Q: The target is the SPW repeat from Ruegeria: MRKPIPPRKWLLAAMGIWLVLSPFLLFREETLLQGMAESEALVFMAAGFGALVMAGAGDRSHLLARVAPVSALGASLIAAPATLSFTGHIVATANAWLSGSALIALAVWEVKASRRLRAIS

The starting antibody Fv, with heavy (HC) and light (LC) chains each numbered sequentially, is: VH: QVQLVQSGAEVKKPGASVKVSCKASGYIFFLRPIHWVRQAPGQGLEWMGYISTFFGLTSYHQNFKDRVTMTRDTSISTAYMELSRLRSDDTAVYYCARNHGFGGGGGAFAIWGQGTTVTVSS VL: DIVMSQSPSSLSASVGDRVTITCKSSQSLYDSSYGRNALAWYQQKPGKSPKLLIYWASTLESGVPDRFSGSGSGTDFTLTISSLQPEDFATYYCQQDRGPPTFGQGTKLEIK

Co-folded model of the target and the binder:
């Protein structure tokens, strides 16, 4: 019997896929073809790959080891427009803030789910 | 300091090919594409195309797509532009250029190479 | 390709003069992804590479004197030099990046 994949791992994988695809779905074709947003695209693809790696990682027993990487990735995305100087790119900035906030929310959900399991046992 | 340093001047005969190099320094080469712009003597600037330094993908202006090839070597932070079947009207200064910062300035060219003079004469 | 037309083609002026160069595009240069107009201005002296002065129509490049300013939107754009200096005698180009980059034909600014 296969063990069901937790919904939080599915959502993390979905966020990873979104981040990898998002430059191609959100950015105007002219912008990509002329290289105006290549660095933003690379940032989102790297973050998306990182999220996919985290979603595919084996089970970890320690709560901090499960939550800290996802929180760090989310915080990095929220900070990226300012630290990498792309706040002028409205669509990329919105994607970074929304995707980063969603990753933080997933980390909070992991903490709350762990506390509920501890309370039952 | 961000720099683009190009190869030296070239003299070619019609029908030959020229390959100009552009070595980048002072920034992470694969984070920004390299564009190529030329300027004939006494004339304005003409965009030729660009290469994505990370992906190696290219986009060429219609006027050059049959004759131009852009490549790069990320291990030495260098981009190349090769123009084949040269004609006398290809006599120009060829520049490589990089976009403004990490996306903040859009497609404006903040960093330019020093230019490579290519002379095509019989 | 988006056609960029500059006027005048050449201009004679004295040190201290206020100079205005205009650039007109065949299509709107407004880019809704950036909320800005995709228009840049360059200065080029003989034998030198172009130097970026203004991007996003009105944003001054770092290290460029504040006597340079850009204005305009849509299809009509203006570069202004408020008080001409000896080092400002050069050729000026506008450039769009709303589509494949194209440049104006240039405006040569000469000493009177």

A: All structures are computed, and the binding outcomes are predictions from them, not measurements.

Q: What do HC P33H, LC S33H and LC P101L do?

A: HC P33 rests against target G35 and E38, LC S33 shares a backbone hydrogen bond with target I90, and LC P101 meets target Q34. The combination is predicted to weaken binding, so the start remains the incumbent. No reliable pose emerges to show which substitution matters.

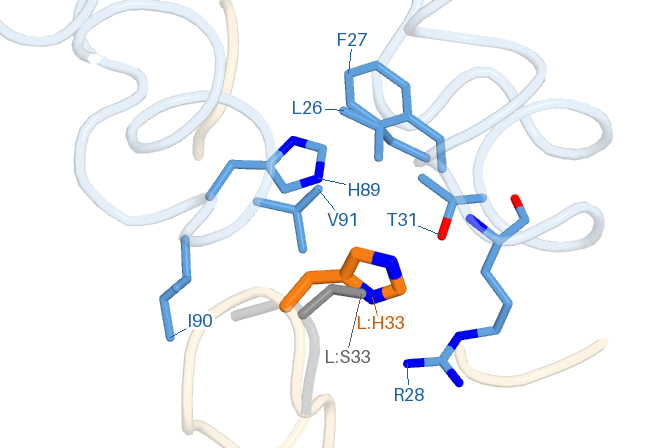
LC S33H overlaid on the earlier pose near target R28, I90 and V91, with the old side chain gray, the new orange and the target blue. Only one of the repeated predictions is pictured each time, with dashes for its possible hydrogen bonds; some don't hold up in repeat predictions, and the text doesn't count them.

Q: How about HC S52G with LC R98K?

A: HC S52 hydrogen-bonds to target E38, while LC R98 sits near the similarly charged target R28. This candidate is predicted to be deleterious. Its placement is uncertain, but glycine leaves nothing to reach target E38, and lysine preserves the possible repulsion.

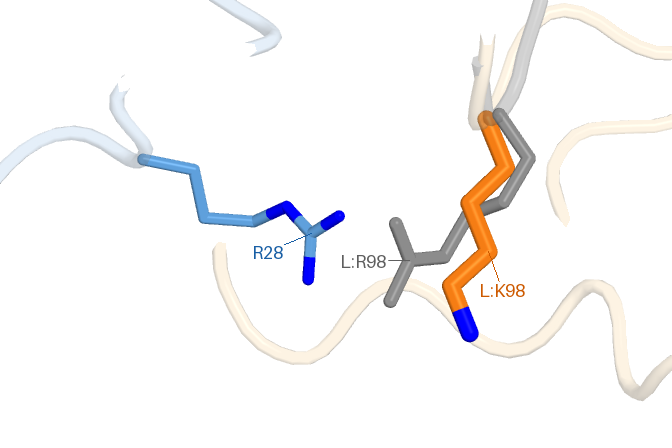
LC R98K beside target R28.

Q: And HC F54M with HC F55I?

A: Both CDR-H2 rings lie against target L42, and HC F55 also reaches target M45. Replacing them is predicted to weaken binding. There is no dependable pose, though aliphatic side chains may cover this hydrophobic helix face less well.

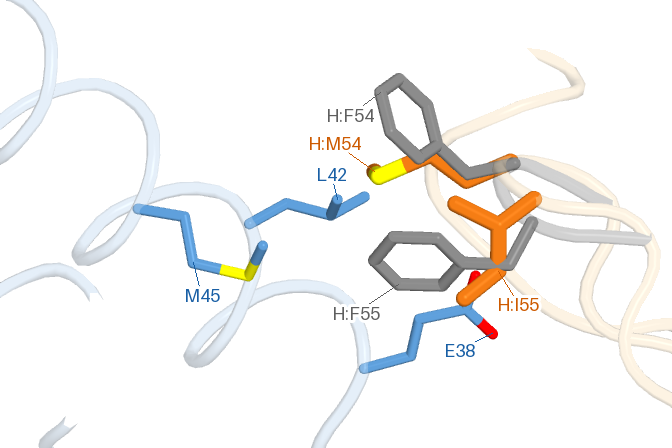
HC F54M and F55I overlaid on the earlier pose near target E38, L42 and M45.

Q: What happens with HC T53Y and HC F54H?

A: HC T53 grazes target E38, and HC F54 contacts target L42. The pair is predicted to be neutral and is not kept. HC Y53 stays peripheral, while HC H54 meets target E38 and L42, suggesting another ring can serve here. Neighboring contacts show both gains and losses.

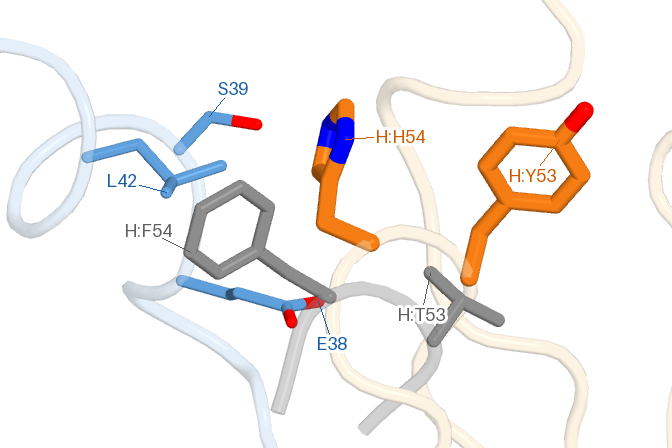
HC T53Y and F54H near target E38, S39 and L42.

Q: What about HC S52H and LC Y34N?

A: HC S52 bonds to target E38. LC Y34, in CDR-L1, covers target G88 and H89 and hydrogen-bonds to the latter. The prediction is deleterious. The new contacts are unresolved, but losing the ring against that loop may contribute.

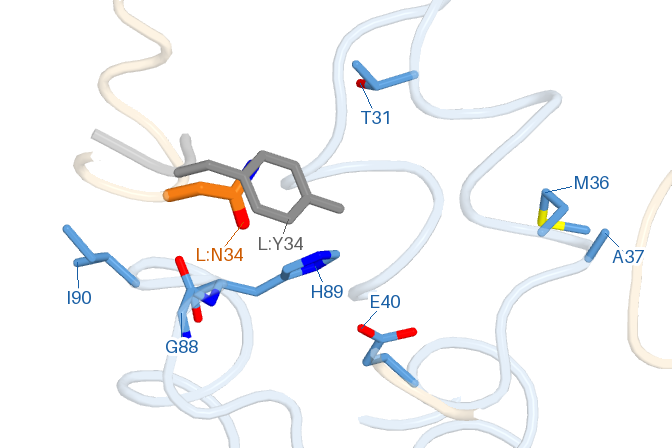
LC Y34N near target M36, G88 and H89.

Q: How do LC S32E, S33I and G99Y fare?

A: LC S32 skims target R28 and I90, LC S33 bonds to the backbone of target I90, and LC G99 brushes target Q34. Together the substitutions are predicted to weaken binding. All add bulk, but without a trustworthy pose, crowding is only a guess.

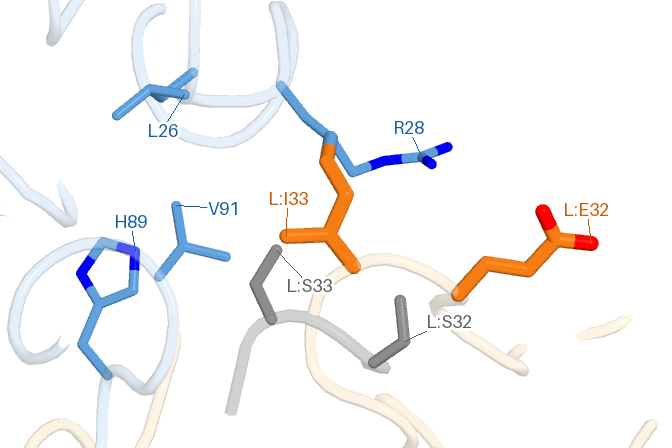
LC S32E and S33I near target L26, R28, H89 and V91.

Q: And HC G107W with LC Y34S?

A: HC G107 lightly touches target M36, and LC Y34 lies over target G88 and H89. This candidate is predicted to be deleterious. Its geometry is unclear, though removing the LC ring is again a plausible cost.

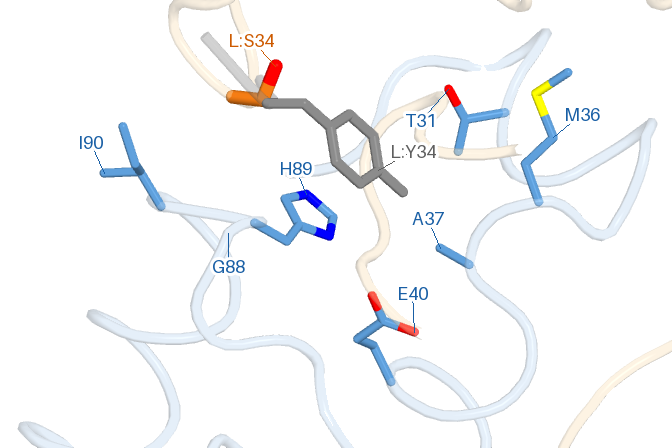
LC Y34S near target M36, G88 and H89.

Q: What if LC Y34W accompanies HC F30E?

A: LC Y34 offers target H89 both packing and a hydrogen bond, while HC F30 only skirts target E38 and L42. The predicted effect is neutral, so the incumbent stays. HC E30 remains marginal. LC W34 loses the hydrogen bond yet still covers target G88 and H89, suggesting that aromatic surface matters more than the hydroxyl.

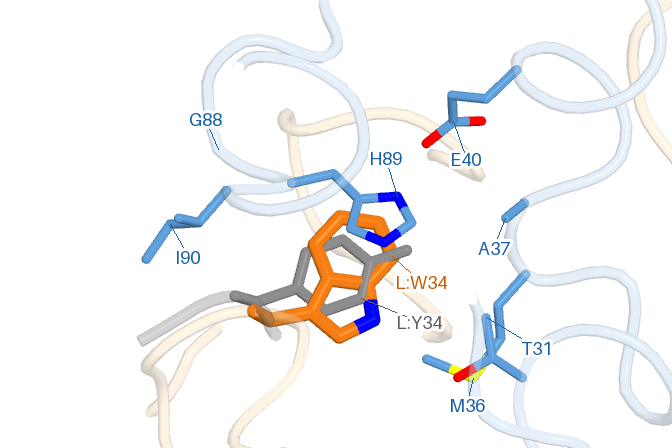
LC Y34W near target M36, G88 and H89.

Q: What comes of HC F55S and HC N99D?

A: HC F55 leans on target L42 and M45, and HC N99 hydrogen-bonds to the backbone of target G35. Binding is predicted to weaken. No clear pose results, but serine sacrifices hydrophobic surface and aspartate might bury a charge.

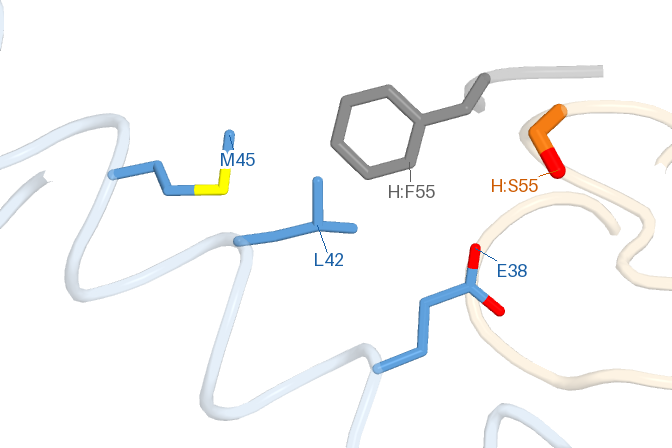
HC F55S near target E38, L42 and M45.

Q: How about HC G103N and HC G107F?

A: These CDR-H3 glycines graze target S85 and M36, respectively. The substitutions are predicted to be neutral and are set aside. HC N103 settles against target S85 with a backbone hydrogen bond, and HC F107 meets target M36. Lost glycine flexibility may offset the added contacts.

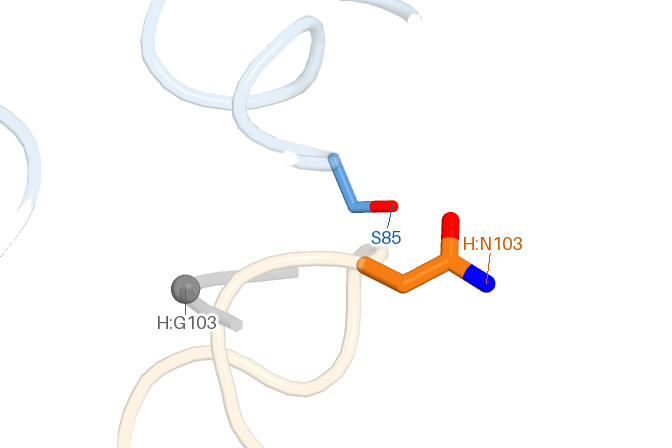
HC G103N beside target S85, with the old binder overlaid on the new pose.

Q: And HC G103S with LC D97S?

A: HC G103 has little contact beyond brushing target S85, and LC D97, in CDR-L3, sits against target M36. This pair is predicted to strengthen binding and becomes the incumbent. HC S103 hydrogen-bonds to target E40, and the LC S97 backbone to target Q34, although HC G104 loses its bond to target S85. The new bonds may help, as may removing a charge beside methionine, but neither substitution is isolated.

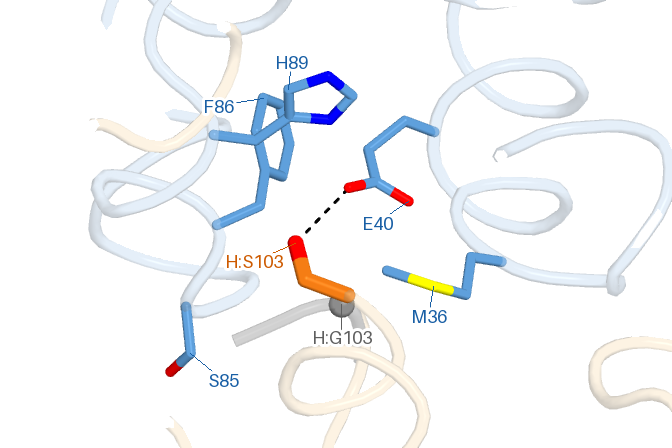
HC G103S near target E40, S85 and F86.

Q: On that incumbent, what do HC R32F, Y50Q and S52Y do?

A: HC R32 now just grazes target S39. HC Y50 bonds to the backbone of target L32 and lies along target L33 to G35, while HC S52 bonds to target E38. The trio is predicted to be strongly deleterious and is dropped. With no credible pose, contacts cannot explain why.

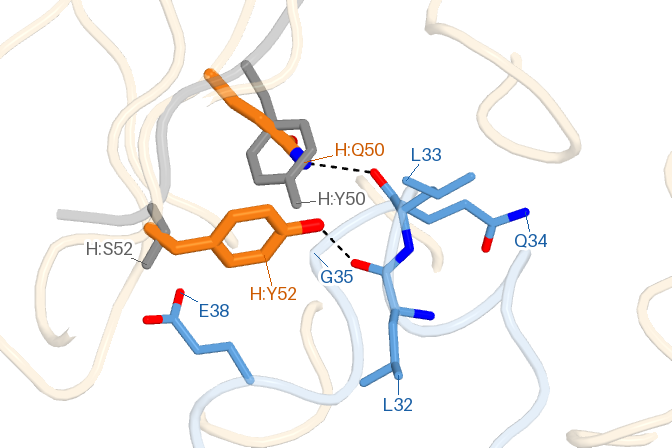
HC Y50Q and S52Y near target L32 to G35 and E38.

Q: What about HC Y50S and LC G99A?

A: HC Y50 spans target L32 to G35, and the LC G99 backbone now bonds to target Q34. Weaker binding is predicted, leaving the incumbent in place. LC A99 keeps its bond, but HC S50 scarcely reaches target L33 and Q34, so serine is probably too short.

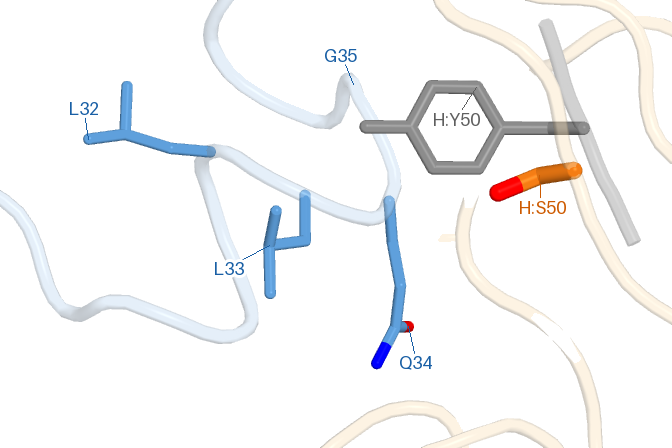
HC Y50S near target L32, L33, Q34 and G35.

Q: Suppose HC Y50Q and S52Y come with LC A38L?

A: HC Y50 and S52 hydrogen-bond to target L32 and E38, respectively, while LC A38 has no consistent target contact. This candidate is predicted to strengthen binding greatly and becomes the incumbent. HC Q50 bonds to the backbone of target L33. HC Y52 takes over the bond to the target L32 backbone and nestles against target L32, G35 and E38. The HC T53 and F54 backbones now bond to target E38, and LC L38 skims target R28 and M36.

Relocating the tyrosine may improve the fit along the helix. Yet the same HC pair fares badly with HC R32F and without LC A38L, so context seems important and the pair cannot take sole credit.

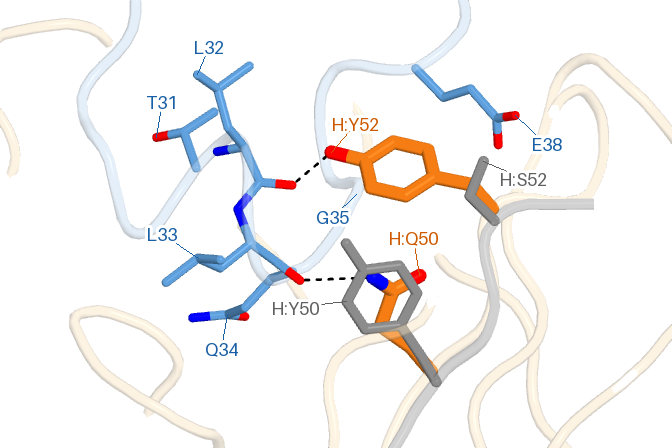
HC Y50Q and S52Y near target T31 to G35 and E38.

Q: What follows from HC F102H and LC S33H?

A: HC F102 now lies against target S85, T87 and G88. LC S33 bonds to target I90 and touches target V91. The pair is predicted to be beneficial and is carried forward. HC H102 makes only glancing contacts, whereas LC H33 keeps the serine's partners and adds packing against target R28. LC Y34 also regains contacts with target G88 and H89. A snugger CDR-L1 may explain the gain, though LC S33H also appears in the deleterious first candidate.

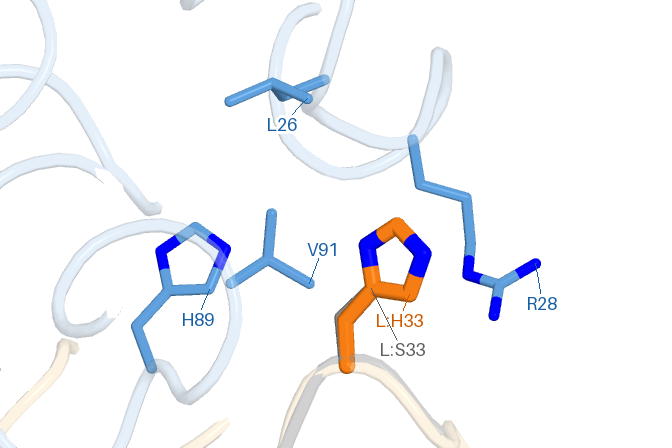
LC S33H near target L26, R28, H89 and V91.

Q: And HC R32F with LC P100L?

A: HC R32 lightly touches target E38, S39 and L84, and LC P100 rests on target E30. Binding is predicted to strengthen, and both substitutions are kept. HC F32 merely brushes target E38, while LC L100 meets target L33. LC R98 gains a salt bridge to target E30 and HC N99 contacts target M36, though HC F55 leaves target L42. The leucine pairing and salt bridge are plausible contributors, and HC R32F appears tolerable in this setting.

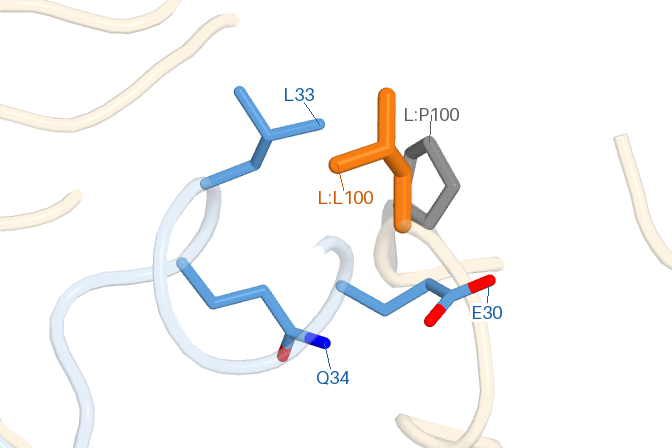
LC P100L near target E30, L33 and Q34.

Q: Which design is best overall?

A: This incumbent, predicted to bind far more strongly than the start, with a confidently modelled interface. It carries HC R32F, Y50Q, S52Y, F102H and G103S, plus LC S33H, A38L, D97S and P100L.

Its sequence is: VH: QVQLVQSGAEVKKPGASVKVSCKASGYIFFLFPIHWVRQAPGQGLEWMGQIYTFFGLTSYHQNFKDRVTMTRDTSISTAYMELSRLRSDDTAVYYCARNHGHSGGGGAFAIWGQGTTVTVSS VL: DIVMSQSPSSLSASVGDRVTITCKSSQSLYDSHYGRNLLAWYQQKPGKSPKLLIYWASTLESGVPDRFSGSGSGTDFTLTISSLQPEDFATYYCQQSRGLPTFGQGTKLEIK

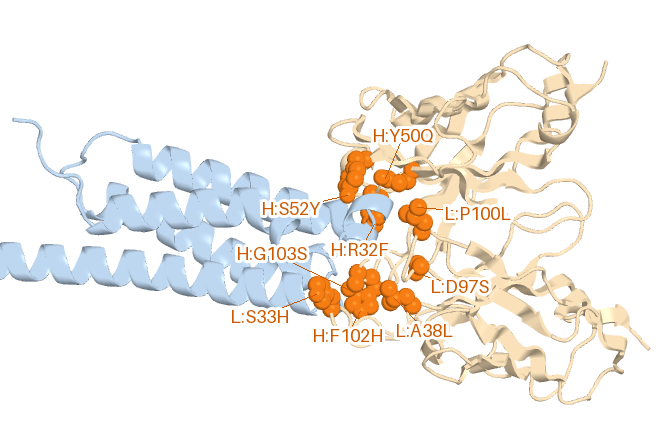
The whole final complex, with the target pale blue, the binder pale orange and side chains that differ from the start as orange spheres.

Q: What does this target want from a binder?

A: Along the target helix from L32 to L42, the predictions favor close packing combined with backbone hydrogen bonds. That means a polar side chain with reach at HC 50, as in glutamine paired with HC Y52, rings at HC 54 and 55, and leucine at LC 100. HC H35 and the backbones of LC S97 and G99 hold target Q34.

Around target S85 to I90, they favor a small polar residue such as HC S103 and an aromatic at LC 34. LC H33 spans target R28 and V91, while LC D31 and R98 supply opposite charges for target R28 and E30.

They disfavor candidates that shrink HC 50 to serine, strip the side chain from HC 52, or remove the rings at HC 55 or LC 34. Because every candidate combines substitutions, these preferences apply most safely to the combinations.